# Editing a nanobody against a Planctomycetota zinc-finger protein

Target, a transcription factor zinc-finger domain-containing protein from a Planctomycetota bacterium (possibly one domain of it): MAKPFLIYVKQCPVCGDGLCRVRVCHDLQRGRLTGCILCDECETVWTDPTLKQKFLRGKVEGTPCCPDCGQSLWEPNSHWADIPEVCLLGWYDSVQIVRKENRDQIV

Starting binder, a 120-residue nanobody: QVQLQESGGGLVQPGGSLRLSCAASGSISSDNIMGWYRQTPGNQRELVATISSGGRAYYADSLKGRFTISRENAENTVYLQMNSLKPEDTAIYYCKYLQRITKYTLLAYWGQGTQVTVSS

Here is the predicted structure of the unmutated complex.
Amino acid sequence: MAKPFLIYVKQCPVCGDGLCRVRVCHDLQRGRLTGCILCDECETVWTDPTLKQKFLRGKVEGTPCCPDCGQSLWEPNSHWADIPEVCLLGWYDSVQIVRKENRDQIV
Amino acid sequence: QVQLQESGGGLVQPGGSLRLSCAASGSISSDNIMGWYRQTPGNQRELVATISSGGRAYYADSLKGRFTISRENAENTVYLQMNSLKPEDTAIYYCKYLQRITKYTLLAYWGQGTQVTVSS
């Protein structure tokens, strides 16, 4: 199912093709959620919307990992952030929130 | 820890109204967001409405003014007034409580869900 919104910081400065979107990792063992930034094309990870420090991941090859718990950001429990999560992370003013038009609407 | 008690669901005819309530208890943060999500079988939970402890509300576009969320901070209770109900509003409605614990981390608690059925 497509989400009704697209929430992103900006076009990815690494690959130029993707958007740096807010990703939420769910650590079921510790019962907490961690926000980070993930490019939806090249999968570069940053810890916050400033995009100043890439999260360097050690051994997990080819998989973007949560900066807090190390789990894959593509695990089924991880998700693109919704608006309440972005607000509580304090990142609301750092992102663009755009309703994704499903198709050309009105001609 | 936060516990959520939901109430107000049930069976209603199309065009009717229901009011859902969710009371939060336990270690309540002064800065939190509470709200409602709903789920139909085979689908992911979808946002319905949220309201911050400061009173700022957000609604999913699909509801278009039929639902109103409100909050009573003295009792940490949120309400969802659902008017002009349609069969497609039939779902399990879950209360959610969300608070920040560090700069980058949050805690989320979910209610057990309350069934809303809109049927002739």

Numbering runs sequentially along each chain, not by an antibody scheme. All structures and effects here come from computational prediction, and none is measured.

The site centres on a helical stretch of the target (I83, P84, E85, L88, L89) and a strand (R32 to G35). The binder's CDR3 pairs with that strand through backbone hydrogen bonds, from Y104 to target G35 and from L106 to target L33. Binder I33, T50, Y58 and L98 rest against the helical stretch. In the framework, Y37 hydrogen-bonds to target D82, and D61 forms a salt bridge with target R99.

Each variant is built on the baseline, the best design so far, and compared with it.

## L106->I

With L106->I, the binder likely ranks far below the baseline. The CDR3 leucine sits between strand and helix, touching target L33, E85, L88 and L89. Isoleucine keeps the backbone hydrogen bond but loses L89. Elsewhere, binder R100 gains a hydrogen bond to the L89 backbone, and binder Y58 leaves target F5. The two side chains are equally large, so branching close to the backbone probably fits this space poorly.

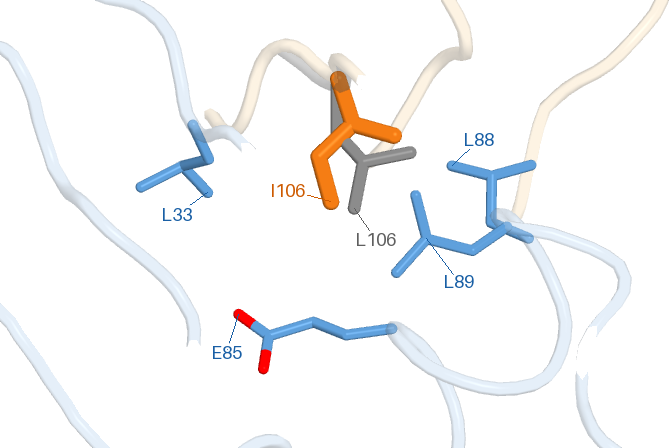
L106->I beside target L33, E85, L88 and L89, with the old side chain gray, the new one orange and target residues blue. Dashes in these pictures mark polar contacts in a single prediction; the text goes by what most predictions agree on, which may be fewer bonds.

## K96->P + A108->I

Per the model, binding after K96->P + A108->I moves sharply downward, and the binder can no longer be placed reliably. Both CDR3 residues are marginal contacts in the baseline: K96 grazes target D82 and E85, and A108 grazes target L33. Proline may distort the base of the loop, or isoleucine may crowd it, but the pair does not separate these possibilities.

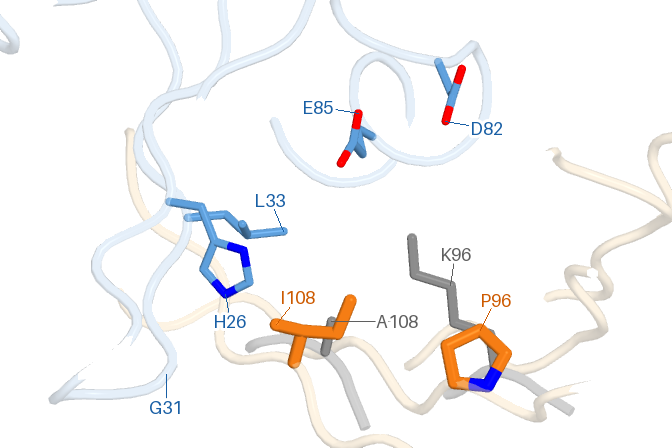
K96->P + A108->I near target H26, G31, L33, D82 and E85.

## G54->S + L106->R

In the G54->S + L106->R variant, the predicted bond with the target is much weaker than in the baseline, with no dependable binding geometry. G54, in CDR2, has no consistent target contact, whereas L106 lies among the target's leucines. Burying a charge there is the likelier problem, although a cost from serine cannot be excluded.

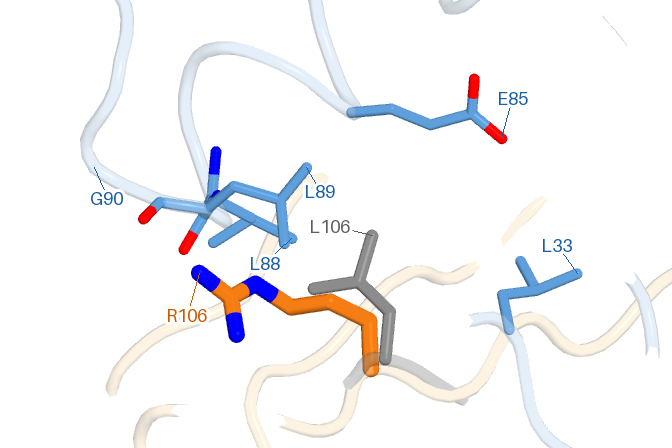
L106->R, overlaid on the baseline pose, with target L33, E85, L88, L89 and G90.

## L106->S

Consider L106->S. Predicted affinity is greatly lowered, and the model fails to settle on a complex. Serine is small and polar, and could replace little of leucine's contact with target L33, L88 and L89. It still has the backbone groups needed for strand pairing, which suggests that the pairing needs support from a hydrophobic side chain.

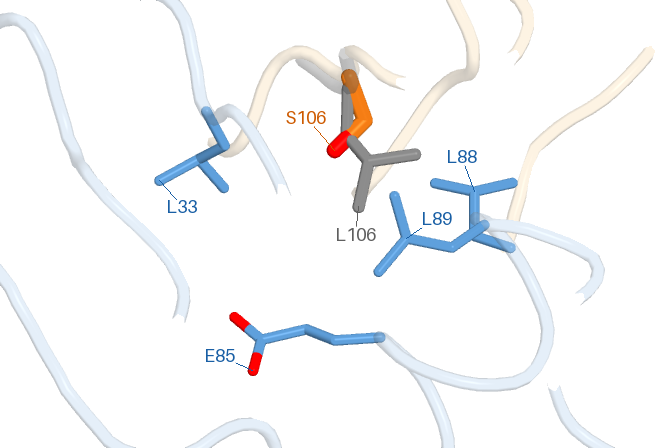
L106->S with target L33, E85, L88 and L89.

## R100->M

With R100->M, the binder likely ranks below the baseline. The CDR3 arginine only brushes target L88 and L89. Methionine makes firmer contact with L88, while binder T105 loses target T34. An added hydrophobic contact is therefore no guarantee of a gain, and these small changes do not clearly explain the decline.

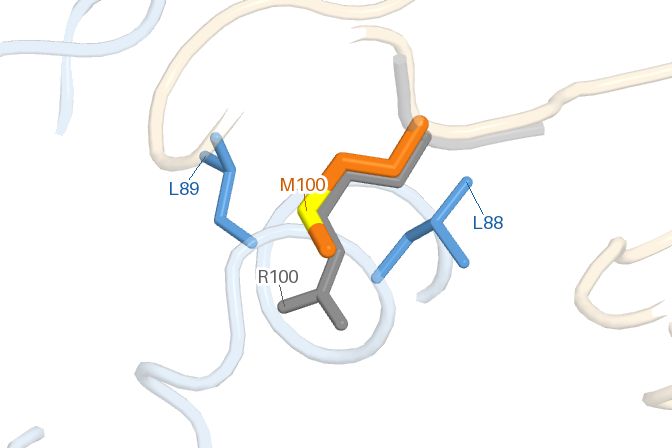
R100->M next to target L88 and L89.

## L98->D

Modelled binding after L98->D falls steeply, and no credible docked arrangement remains. This CDR3 leucine covers target P84, E85 and L88. Aspartate shortens the side chain and would bring a negative charge beside E85, so lost hydrophobic cover and repulsion are both plausible causes.

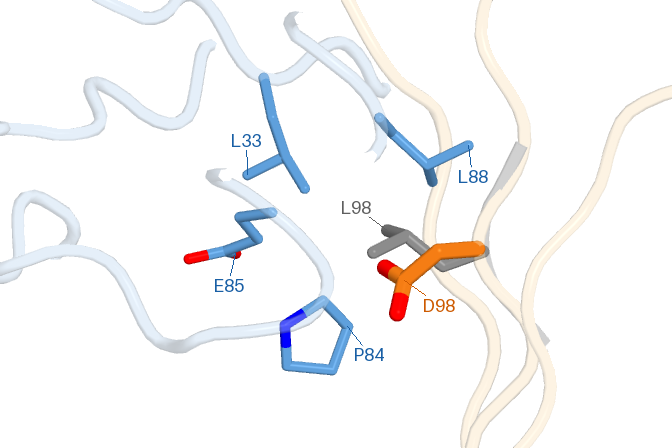
L98->D with target L33, P84, E85 and L88.

## L106->W

In the L106->W variant, the bond with the target is predicted to be stronger than in the baseline. Tryptophan retains all of leucine's contacts, including the backbone hydrogen bond, and extends to target V24, T34 and G35. The broad ring apparently fills space that leucine leaves open.

Elsewhere, binder I33 reaches target C87, binder L47 meets target I83, and binder R56 forms a salt bridge with target D93, while binder Y58 loses target F5. This variant becomes the baseline.

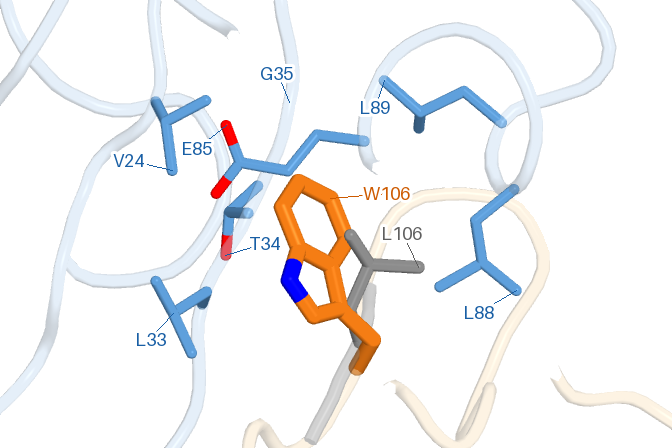
L106->W among target V24, L33, T34, G35, E85, L88 and L89.

## Y58->F + L98->M

Consider Y58->F + L98->M. Relative to the baseline, computed affinity is raised. In CDR2, phenylalanine keeps tyrosine's contact with target I83 and gives up target Y92. Methionine covers the same target residues as leucine: P84, E85 and L88.

Binder I33 loses target P84, binder L47 loses target I83, and the salt bridge from binder R56 disappears. The contacts thus offer no clear reason for the gain, and neither edit can take sole credit. Both are carried forward.

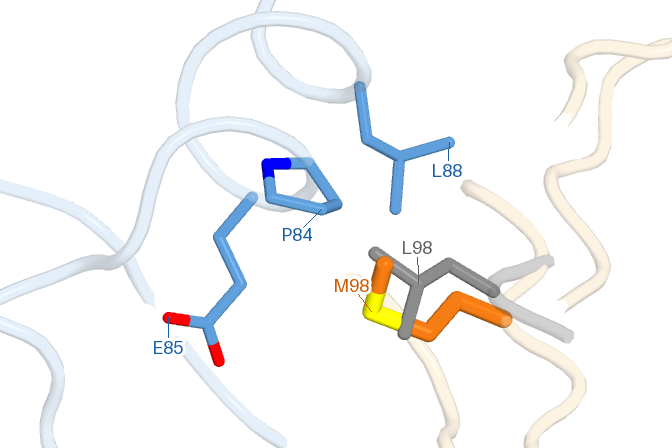
L98->M against target P84, E85 and L88.

## F58->Y + T105->S

With F58->Y + T105->S, the binder likely ranks below the baseline. The restored tyrosine touches target I83, just as phenylalanine does. In CDR3, serine keeps target R32 but, lacking threonine's methyl group, loses target T34. The cost could come from that loss, from the returning hydroxyl at 58, or from both.

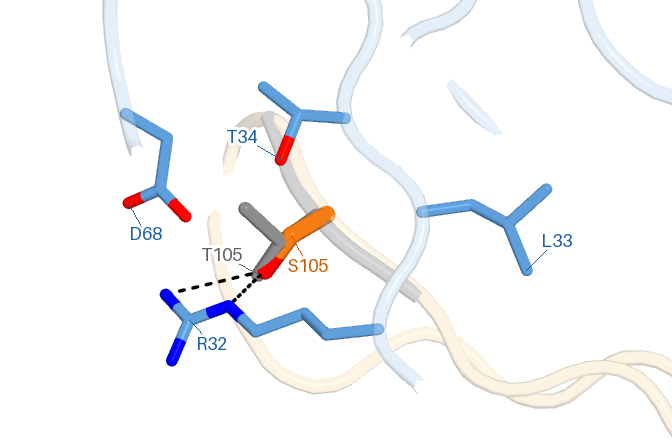
T105->S with target R32, L33, T34 and D68.

## D31->E + R56->K

Per the model, binding after D31->E + R56->K moves neither up nor down to any clear degree. In CDR1, D31 skims target L88, and glutamate makes no lasting contact. In CDR2, R56 lies against target Y92, which lysine scarcely reaches. Binder D61 gains contact with target R99. Both edits conserve charge at what appear to be peripheral positions, and neither is kept.

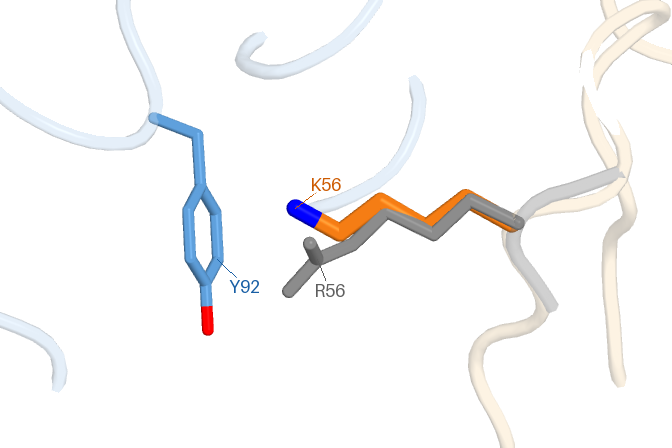
R56->K, from the D31->E + R56->K variant, near target Y92.

## R56->K + T102->Q

In the R56->K + T102->Q variant, the modelled bond is about as strong as in the baseline. Lysine again loosens the contact with target Y92. Glutamine hydrogen-bonds to target R32 from a CDR3 position that had no regular partner. Meanwhile, binder Y104 gains target L89 but loses its hydrogen bond to target D48. These changes may offset one another, and the baseline stays.

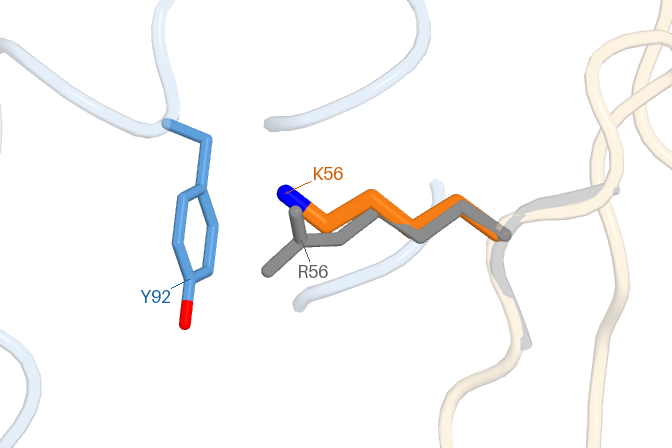
R56->K, from the R56->K + T102->Q variant, near target Y92.

## I101->Y

Consider I101->Y. Predicted affinity is essentially unchanged. Either CDR3 side chain leans on target R32, and binder R100 loses contact with target L88 in the variant. An aromatic ring can stack against arginine, but here it finds no additional partner and seems to offer nothing over isoleucine. The edit is not retained.

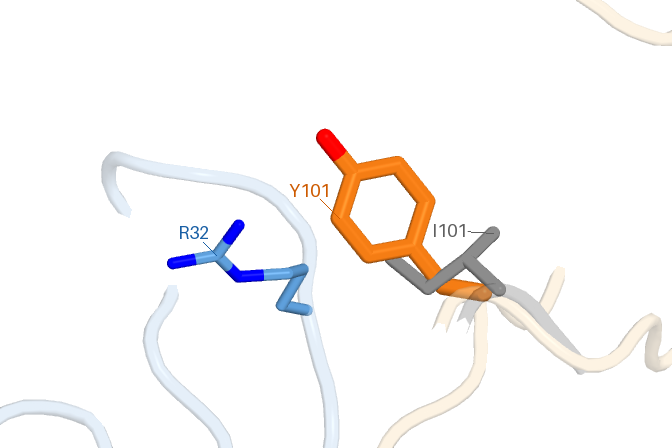
I101->Y beside target R32.

## F58->G + Q99->N

With F58->G + Q99->N, the binder likely ranks far below the baseline, and its placement becomes uncertain. Glycine removes the ring that covers target I83. Binder Q99, in CDR3, has only a glancing contact with target L88. The missing ring is the stronger suspect, though this pair cannot establish that.

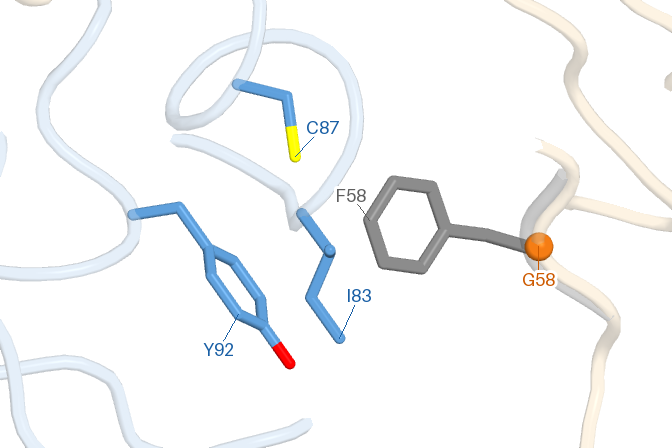
F58->G, overlaid on the baseline pose, with target I83, C87 and Y92.

## T50->L

Computed binding after T50->L drops a long way. The CDR2 threonine touches target P84, and leucine touches both P84 and I83. Binder Y37 also gains P84, and binder T105 hydrogen-bonds to target R32. The added contacts do not account for the loss. One possibility is that the larger side chain crowds the fit against the helix.

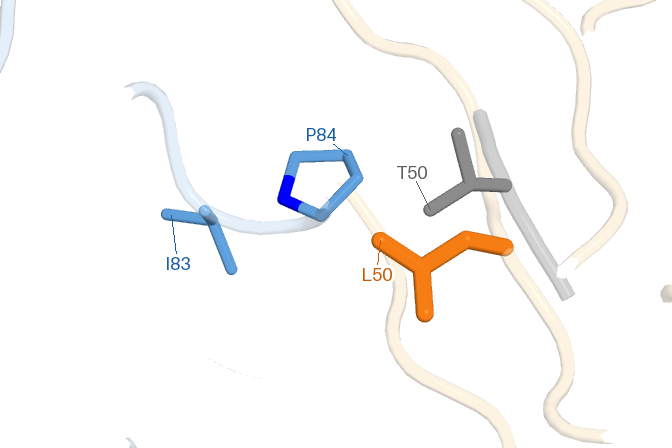
T50->L against target I83 and P84.

## I33->L + Y104->R

In the I33->L + Y104->R variant, the bond is expected to be roughly as strong as in the baseline. The binder's CDR1 residue 33 trades target C87 and L88 for P84. Arginine at 104 touches target T47, giving up tyrosine's contact with target W91 and its contact and hydrogen bond with target D48. The backbone hydrogen bond to target G35 survives, which suggests that it may matter more than the side chain here. Neither edit is kept.

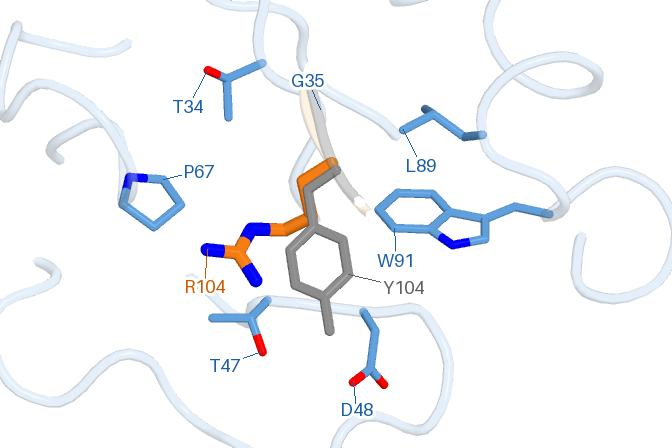
Y104->R with target T34, G35, T47, D48, P67, L89 and W91.

## R56->K

Consider R56->K alone. Modelled affinity is neither clearly raised nor lowered. Contact with target Y92 fades, and binder T105 gains a hydrogen bond to target R32. Together with the earlier pairs, this suggests that arginine's contact with Y92 contributes little, and that D31->E and T102->Q are also near neutral. The baseline keeps R56.

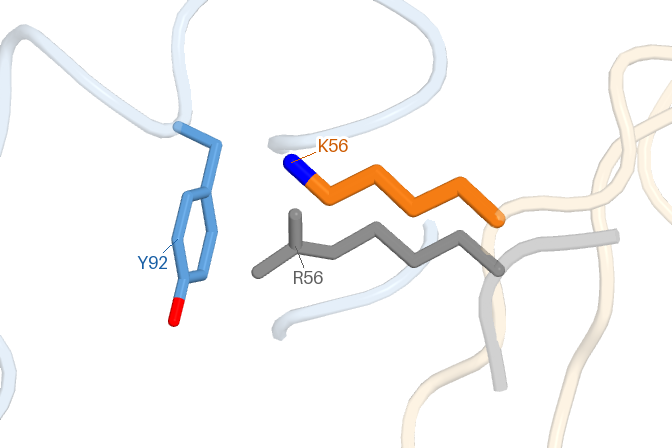
The single edit R56->K near target Y92.

## F58->S

With F58->S, the binder likely ranks well beneath the baseline, by a large margin. Serine loses target I83 and finds no stable replacement. The whole binder shifts, with R100 losing target L88 and Y104 losing its close packing against target D48. This single edit supports the inference from the glycine variant: a ring at 58 helps hold the binder in position.

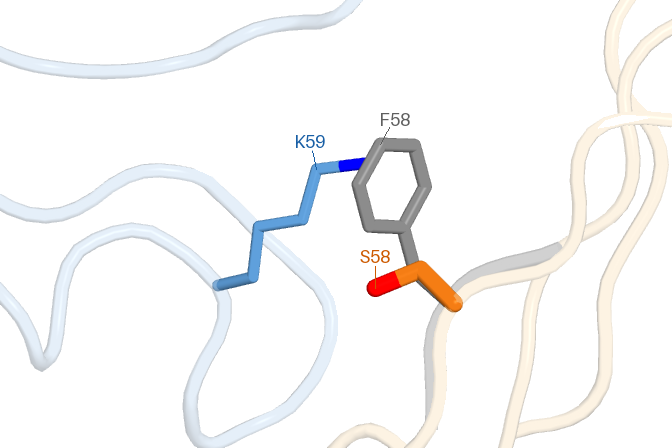
F58->S near target K59, with the baseline binder overlaid on the variant's pose.

## K96->Y + W106->F

Per the model, binding after K96->Y + W106->F moves upward. Lysine only grazes target E85, whereas tyrosine settles against target P84, a good nonpolar partner for an aromatic ring. Phenylalanine gives up target T34 and G35 but retains V24, L33, E85, L88, L89 and the backbone hydrogen bond.

Binder Y37 now lies against target D82 and P84, and binder R56 regains its salt bridge with target D93. Binder I33 loses target C87, and binder M98 loses target P84 and L88. Either edit could drive the gain, and both enter the baseline.

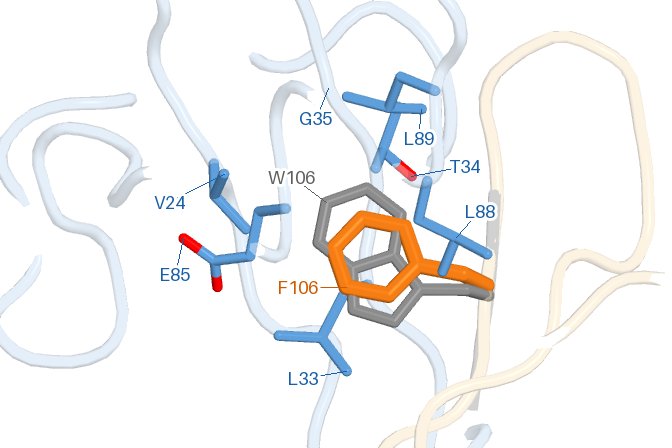
W106->F among target V24, L33, T34, G35, E85, L88 and L89.

## Y96->N

In the Y96->N variant, the predicted bond is weaker than in the baseline. Asparagine makes no sustained target contact. Binder M98 returns to target P84, but binder Y37 loses its packing against D82 and P84, and the salt bridge from R56 to target D93 breaks. The ring at 96 thus appears useful, although this does not show how much of the preceding gain it supplies. Tyrosine stays.

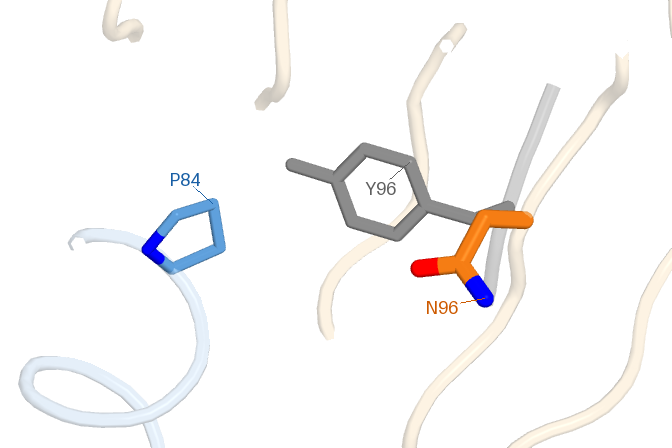
Y96->N beside target P84.

## The resulting design

The best design carries Y58->F + K96->Y + L98->M + L106->F. It is predicted to bind far better than the starting nanobody, with a confidently modelled interface.

Final sequence: QVQLQESGGGLVQPGGSLRLSCAASGSISSDNIMGWYRQTPGNQRELVATISSGGRAFYADSLKGRFTISRENAENTVYLQMNSLKPEDTAIYYCYYMQRITKYTFLAYWGQGTQVTVSS

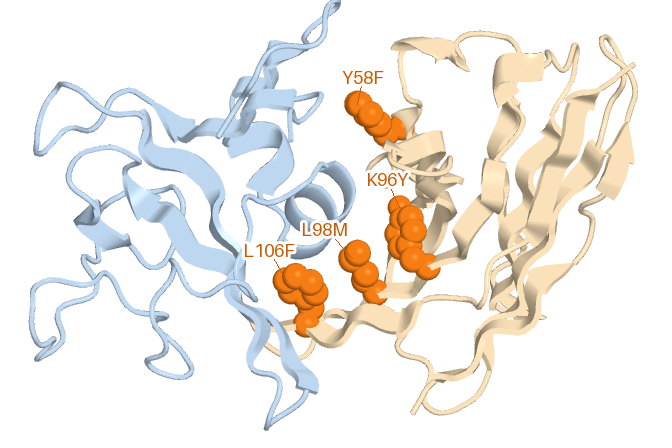
The whole final complex, with the target pale blue, the binder pale orange and side chains that differ from the start as orange spheres.

## What this target wants from a binder

The predictions favor a CDR3 that pairs with the target strand at L33 and G35, supported by nonpolar side chains against the helical stretch. Binder position 106 does best with an aromatic ring, tryptophan or phenylalanine, reaching target V24, L33, L88 and L89. Position 58 favors a ring over target I83, with phenylalanine in the best design. Position 96 favors tyrosine against target P84, and position 98 suits leucine or methionine beside target E85.

The predictions argue against isoleucine or serine at 106, serine at 58, aspartate at 98 and leucine in place of T50. Asparagine at 96 and methionine at 100 carry smaller costs. Arginine at 106, glycine at 58 and proline at 96 are also suspect, although each appears only alongside another edit.

Binder positions 31, 33, 56, 101, 102 and 104 tolerate the substitutions tried, with no predicted gain. Extra contacts alone are a poor guide: what the model appears to favor is side chains of suitable shape around target I83, P84 and the leucines between helix and strand.